User: The target is a putative RNA-binding protein from Bdellovibrio.

Target sequence: MSLPKVITRSASSSESSVDTPLCPMKLNEERENGRKLILGLLTELVSDSSSLSINVEVGERTTVYHVGCKKECIGQILGSKGRNIGAIRTLISSISARKGFRAIVEVPYFSD

Starting minibinder: SVEELINDSFALIDELIDNKELSFEEKYARFMAVGADEIIESIIAFHLVLRPAIIKNKGLSDEEFHERLKRTAREIIEERANQ

Predicted starting complex, target first:
């Protein structure tokens, strides 16, 4: 059985677009877009988003998105067996790689 | 136009939201083909990755999630158009 291929809309075919980031300003824009995406996803995910924050750490080869939240939110962010945060990490890694940078997502640790 | 992008995104959401034959990657490719940049990618991520958790945490029916996804998509597209 052969599956149909994805059909590109006829207006234009731009699968060959150059995605290589060429300047630091463009890369910082994409990092900020990633921050906004994570914040939006977490805002929809948790029942109370008032304590959510995302801080961006720019490393030598890796961007780190630090999630901030109150202790009561961490369970909803992690999800059962870490499924929610795992899905967010996979998505962000895929998107950032296509935009030309490596990104990871860190969540706060609460002892006790 | 902005309205055309919204209508195309809604049509694709309607087509794919309950499709169990296509993988995540295939649905992602379909939204990429609409020509909407990372805005549509965010909509797909919202729909495909977080749907069970959002439904649970917000107490939504499938129909309410569908309408919420469409409202989110419109808001994102309109916000970008005002940039």
């Amino acid at each position: 059985m052969s599956l149909p291929k994805v059909i590109t809309r006829s207006a234009s075919s731009s699968e060959s677009s150059v995605d290589t980031p060429l300047c630091p300003m463009k890369l910082n824009e994409e990092r900020e877009n990633g921050r906004k995406l994570i914040l939006g996803l977490l805002t929809e995910l948790v029942s109370d988003s008032s304590s959510l924050s995302i801080n961006v750490e720019v490393g030598e080869r890796t961007t780190v998105y630090h999630v901030g939240c109150k202790k009561e939110c961490i369970g909803q962010i992690l999800g059962s067996k870490g499924r929610n945060i795992g899905a967010i990490r996979t998505l962000i890694s895929s998107i950032s790689a296509r935009k030309g940078f490596r990104a990871i997502v860190e969540v706060p640790y609460f002892s006790d | 136009s902005v309205e055309e992008l919204i209508n195309d995104s809604f049509a694709l959401i309607d087509e794919l939201i309950d499709n169990k034959e296509l993988s995540f990657e295939e649905k992602y490719a379909r939204f990429m083909a609409v020509g909407a940049d990372e805005i549509i990618e965010s909509i797909i991520a919202f729909h495909l990755v977080l749907r069970p958790a959002i439904i649970k945490n917000k107490g939504l029916s499938d129909e309410e999630f569908h309408e919420r996804l469409k409202r989110t998509a419109r808001e994102i597209i309109e916000e970008r158009a005002n940039q």

Model: Every structure and effect on binding here is a prediction, presumably a reasonable guess, and none is measured.

User: What does R68H do in the binder's fourth helix?

Model: Predicted binding is reduced. R68 forms a salt bridge with target E44, whereas H68 hydrogen-bonds to that glutamate and rests against it. Histidine is shorter and mostly neutral, so losing the charge pairing is the likely cost. The starting design remains the template, the best so far, on which the next variant is built.

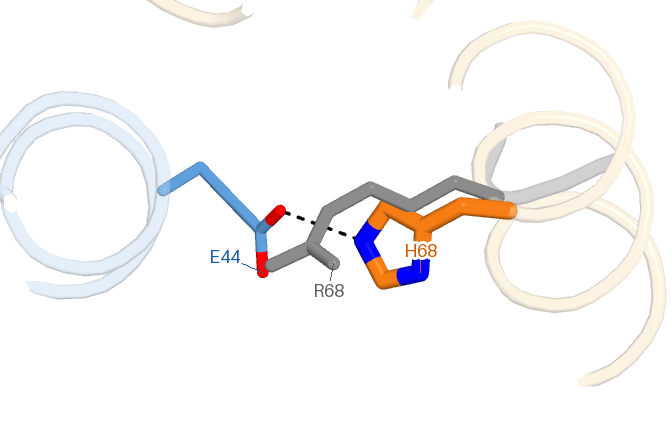
R68H beside target E44, with the old side chain in gray, the new one in orange and the target in blue. Only one of the repeated predictions is pictured each time, with dashes for its possible hydrogen bonds; the text goes by what most predictions agree on, which may be fewer bonds.

User: And R80M, farther along that helix?

Model: Predicted binding is about unchanged. R80 has no consistent partner, while M80 lies against target N33 and L37. The binder shifts, bringing its F46 onto target L91 and its L50 onto target A87. These added contacts yield no clear advantage, and the template keeps R80.

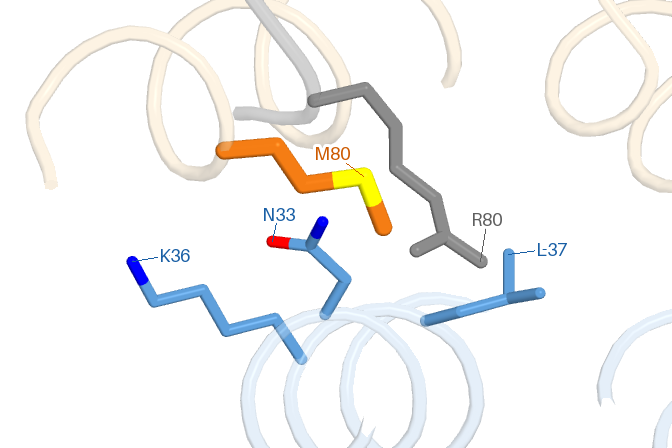
R80M near target N33, K36 and L37, with the old binder laid onto the new pose.

User: What about A53L, in helix 3?

Model: This variant is far less likely to bind, by the model. A53 just grazes target L45 and N84, and with leucine the binder cannot be placed reliably. Crowding is possible, but there are no trustworthy new contacts to confirm it. A53 stays.

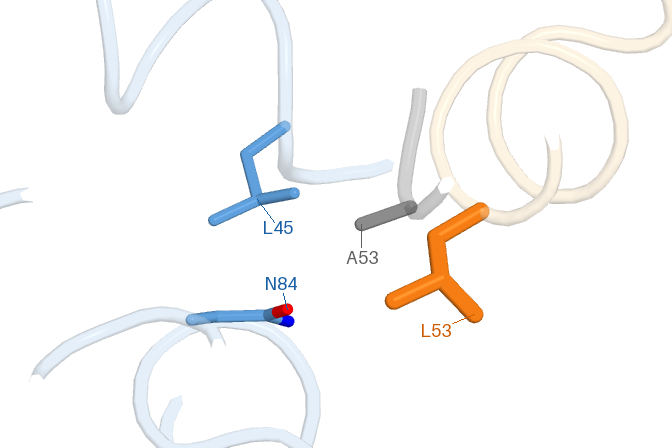
A53L with target L45 and N84.

User: How do A33D, E41Y and L50M fare together?

Model: They give a predicted gain, and this variant becomes the template. Binder positions 33, in helix 2, and 41, in helix 3, have no lasting target contact before or after. L50 only brushes target L45 and N84, whereas the longer, flexible M50 settles against N84. The binder also moves so that its F46 meets target L91. Better packing may help, but no single substitution can take the credit.

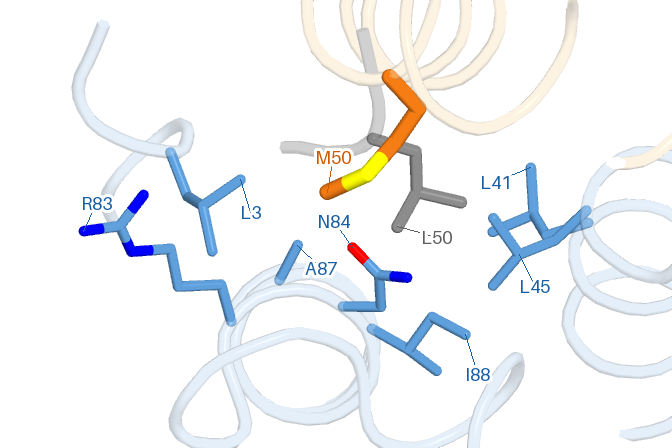
L50M among target L3, L41, L45, R83, N84, A87 and I88.

User: What happens with I39L, I43Q and N57R, all in helix 3?

Model: There is a large predicted loss, so the template stands. In it, I39 touches target I95, and I43 sits against target L37 and L41. N57 hydrogen-bonds to the backbone of target L45 and contacts target S47 and Q76. The variant has no dependable bound arrangement. A polar glutamine among leucines or a long arginine in place of a short backbone partner could be responsible, but the substitutions cannot be judged separately.

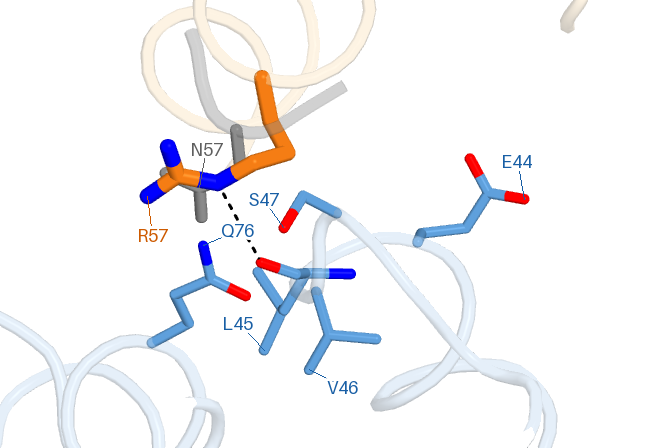
N57R with target E44, L45, V46, S47 and Q76.

User: And I43S on its own?

Model: It is predicted to boost binding, and it joins the template. Serine only skims target L37 and L41, where isoleucine rests against them. The binder repositions, however, so its E38 forms a salt bridge with target K99 and its S42 meets target L91. A smaller side chain may let the helix seat better overall, even at the price of a local hydrophobic contact.

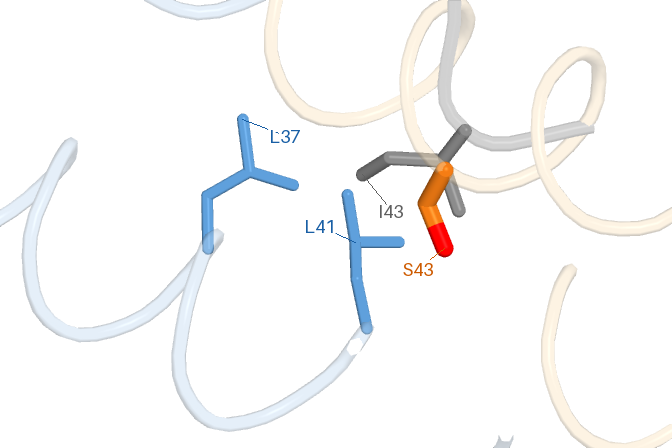
I43S facing target L37 and L41.

User: What do S43M, N57V and R80Q do as a set?

Model: Predicted binding is sharply reduced, and none is kept. M43 makes fuller contact with target L41 than serine does. V57 lies against target L45, V46 and S47, but its side chain cannot make asparagine's hydrogen bond to the L45 backbone. Q80 gives up a faint touch on target N33. As the binder shifts, its Y28 packs and hydrogen-bonds with target R98, and its F46 trades target A87 for L45. Renewed bulk at 43 and the missing backbone bond are both plausible causes, though neither is isolated.

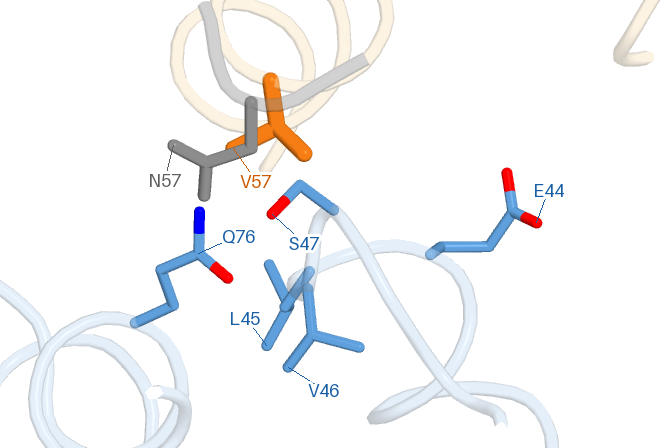
N57V with target E44, L45, V46, S47 and Q76.

User: How about F46M with M50L?

Model: The pair makes the binder more likely to bind, by the model, and both enter the template. M46 keeps phenylalanine's contacts with target L41, A87 and L91, though not I88. Position 50 returns to leucine and still touches target N84. Elsewhere, binder H47 reaches target L41, and binder I54 reaches target E44. Flexible methionine may fit this hydrophobic patch better than a rigid ring, though its share of the gain is unknown.

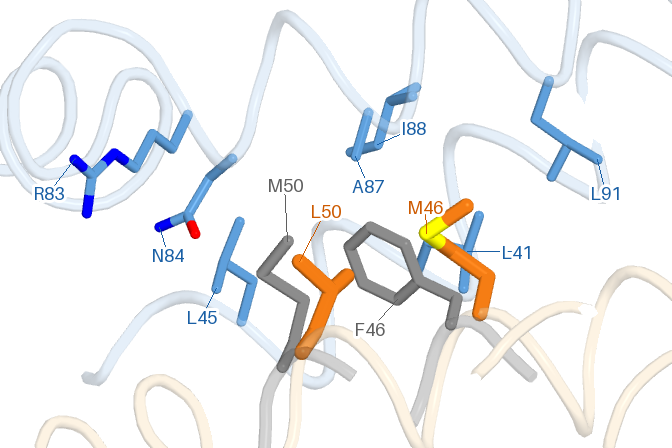
F46M and M50L with target L41, L45, R83, N84, A87, I88 and L91.

User: What does E38W do, near the start of helix 3?

Model: It is predicted to diminish binding. E38 has a salt bridge with target R98, which tryptophan exchanges for packing against target I95 and K99. A bulky aromatic group probably suits this positively charged spot less well than a smaller polar one. The template retains E38.

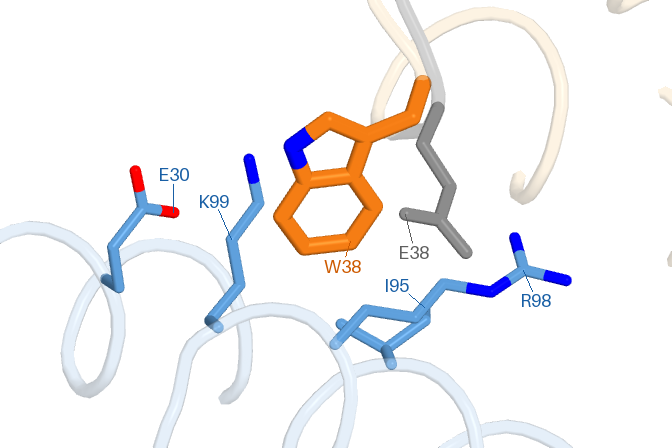
E38W with target E30, I95, R98 and K99.

User: And K58T, at the other end of that helix?

Model: The predicted loss is large. K58 hydrogen-bonds to the backbone of target T43 and V46 and lies along target E44, while threonine hardly reaches E44. Binder F24 gains contact with target L91, but binder E79 loses its salt bridge to target K36, and binder R80 its hydrogen bond to target N33. Lysine's length and amino group appear to anchor this end of the helix, so K58 stays.

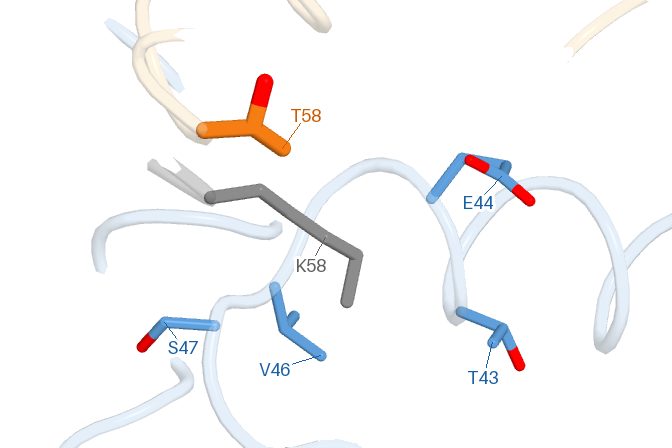
K58T with target T43, E44, V46 and S47.

User: What comes of I54D, a helical turn earlier?

Model: Predicted binding is greatly reduced, and the substitution is dropped. I54 rests on target E44 and L45, but with aspartate the binder's placement becomes uncertain. A negative charge beside a glutamate and a leucine would plausibly be both repelled and poorly hydrated.

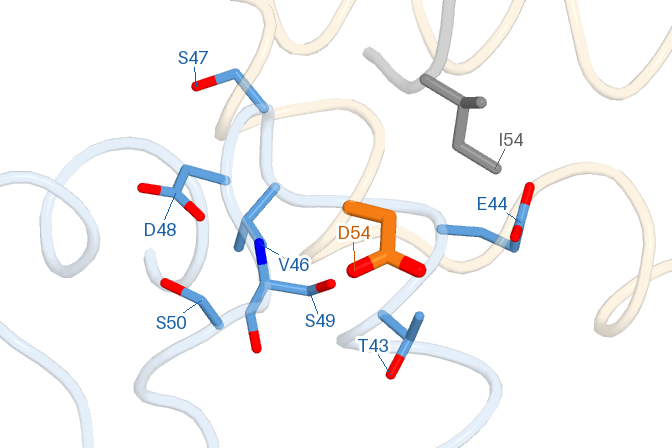
I54D laid onto the earlier design's pose, with target T43, E44, V46, S47, D48, S49 and S50.

User: What about Y41A?

Model: Predicted binding is improved, making this the new template. Neither tyrosine nor alanine at this helix 3 position holds a contact with the target, although binder F24 now meets target L91. Alanine favors helices and could act indirectly, but the local contacts do not explain the gain.

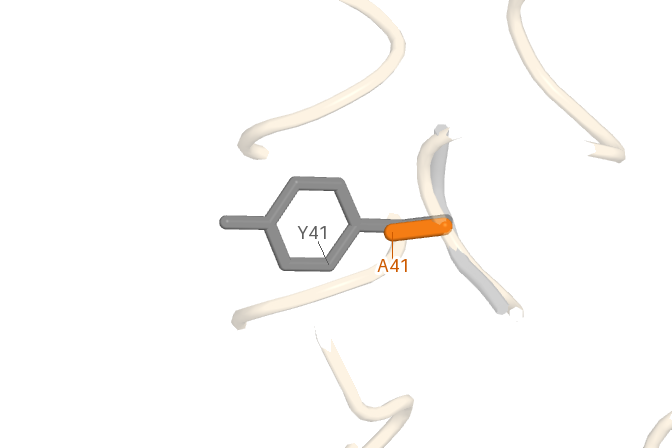
Y41A, with no target residue close enough to draw.

User: How does E38Q compare?

Model: It leaves predicted binding essentially level. In the current template, E38 forms salt bridges with target R98 and K99, and neutral glutamine only grazes them. The charge therefore seems dispensable, which suggests that tryptophan's loss involves more than a broken salt bridge. E38 remains.

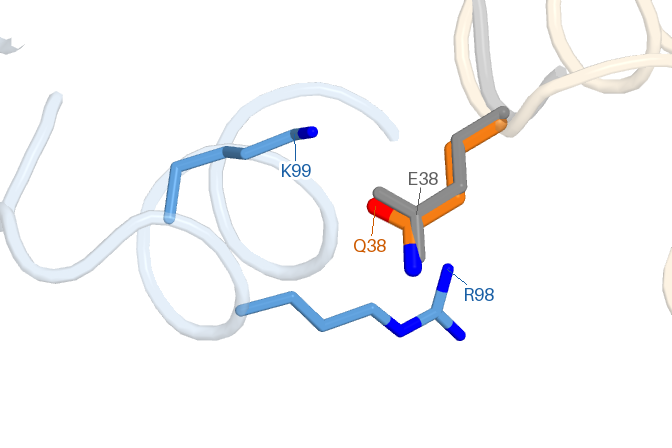
E38Q beside target R98 and K99.

User: And N57T?

Model: The variant is about as likely to bind as the template, by the model, and is not adopted. Threonine preserves the hydrogen bond to the backbone of target L45, and leans on target L45, V46 and S47 instead of Q76. Binder L50 picks up target L45 as binder I54 lets go of it, and binder H47 loses target E44. Threonine resembles valine in shape but has a hydroxyl, so its tolerance fits a role for the backbone bond without proving one.

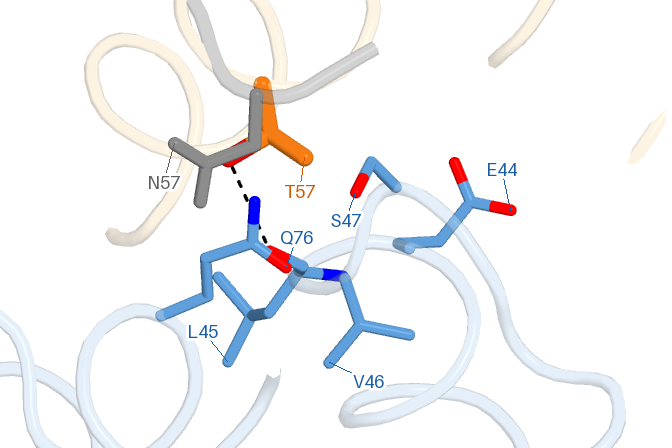
N57T with target E44, L45, V46, S47 and Q76.

User: What if D33A restores the original residue in helix 2?

Model: Predicted binding holds steady. Neither residue engages the target, which suggests that A33D adds little to the earlier combined gain, although the surrounding sequence now differs. The template keeps D33.

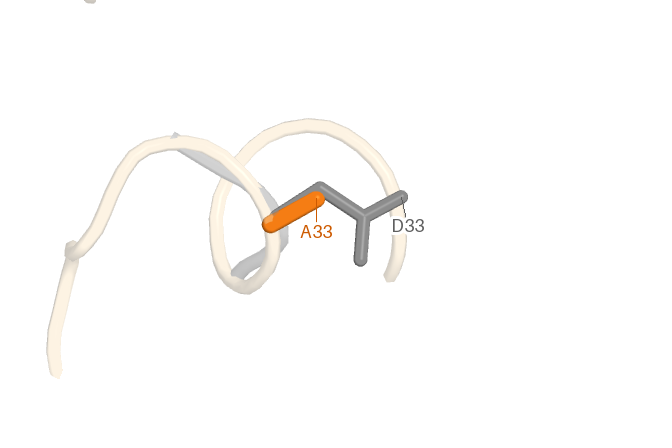
D33A, with no target residue near enough to show.

User: What does I54A do?

Model: There is no clear predicted gain or loss, and I54 stays. Alanine has only a light touch on target E44 and L45, where isoleucine packs. Binder L50 gains target L41 and binder K58 gains packing against target V46, perhaps compensating. Since a small side chain is tolerated, the trouble with I54D is more likely its charge than its size.

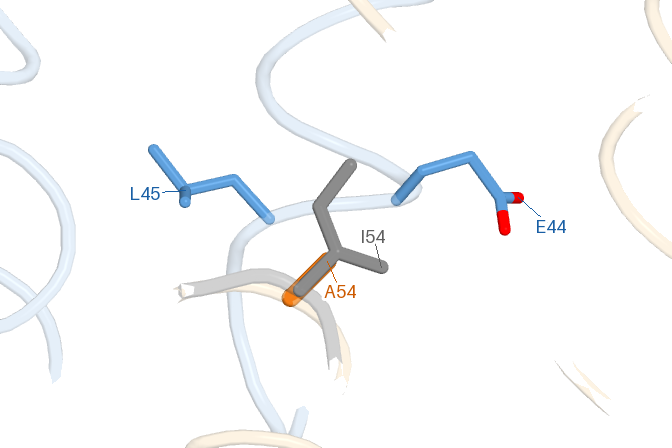
I54A facing target E44 and L45.

User: How do A53Y, E79I and Q83W fare together?

Model: They are predicted to diminish binding, and the template is unchanged. Y53 presses on target N84, which alanine only brushes. In helix 4, I79 loses glutamate's salt bridge to target K36, and at the binder's tail W83 loses glutamine's slight contact with target N33 and K36. The lost salt bridge may matter, but the effects are entangled. Tyrosine is accommodated at 53, so size alone probably does not explain the A53L result.

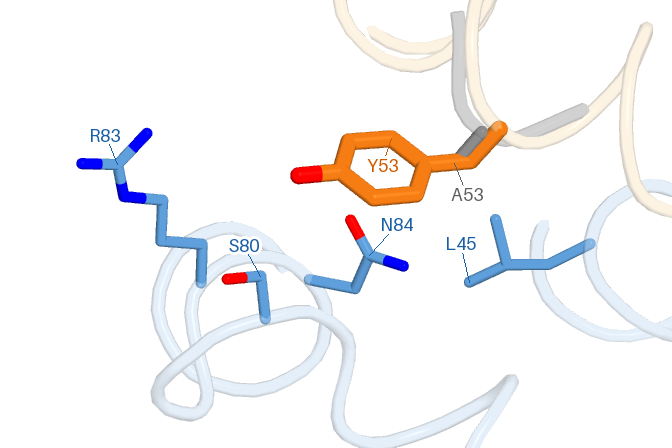
A53Y with target L45, S80, R83 and N84.

User: What about E38D?

Model: Predicted binding is much the same. The shorter aspartate keeps the salt bridge to target R98 but not the one to K99. As with glutamine, a modest polar side chain appears sufficient here. The template continues with E38.

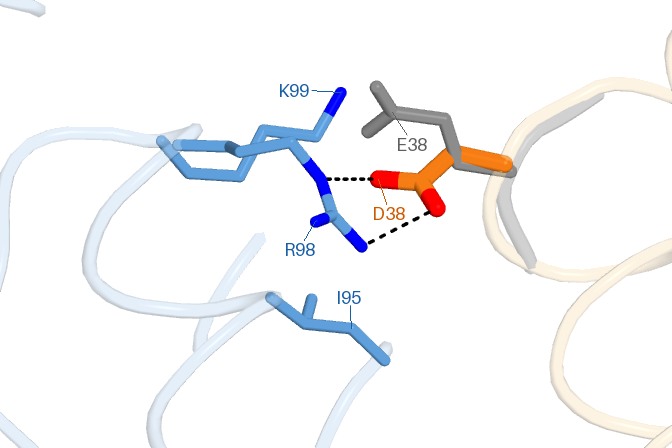
E38D with target I95, R98 and K99.

User: And E67A, in helix 4?

Model: By the model, the binder is about equally likely to bind. Unlike its neighbor R68, position 67 has no stable target partner with either side chain, which probably explains the indifference. E67 is retained.

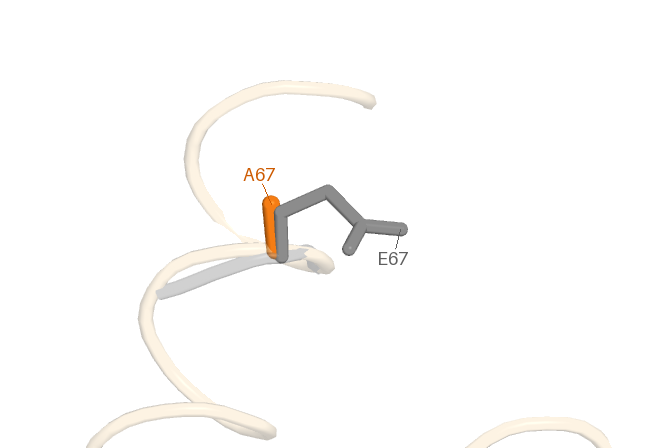
E67A, with no target residue within drawing range.

User: Which design comes out best overall?

Model: It is the template reached with Y41A: SVEELINDSFALIDELIDNKELSFEEKYARFMDVGADEIIASSIAMHLVLRPAIIKNKGLSDEEFHERLKRTAREIIEERANQ

It differs from the start by A33D, E41A, I43S and F46M. Its predicted binding is greatly improved, and its interface is modelled with confidence.

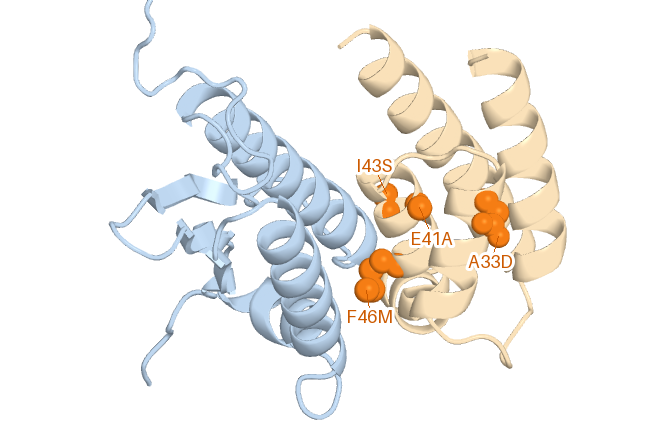
The whole final complex, with the target pale blue, the binder pale orange and side chains that differ from the start as orange spheres.

User: What does this target want from a binder?

Model: The predictions favor a helix laid across the target's hydrophobic surface around L41, L45, A87 and L91. On the binder, that means a small serine at 43 and methionine at 46 paired with leucine at 50, supported by F24, S42 and H47. Position 54 accepts isoleucine or alanine, both nonpolar. Alanine is the best-supported choice at 53 and is preferred to tyrosine at 41.

Around that core, the predictions favor polar anchors. Binder K58 reaches the backbone of target T43 and V46, asparagine or threonine at 57 bonds to the backbone of target L45, and binder R68 pairs with target E44. Binder E79 pairs with target K36, though its value is not isolated. Facing target R98 and K99, position 38 can be glutamate, aspartate or glutamine.

They disfavor threonine at 58, aspartate at 54 and leucine at 53 most strongly, followed by histidine at 68 and tryptophan at 38. Glutamine or methionine at 43 and arginine or valine at 57 are also suspect, though they appear only alongside other substitutions.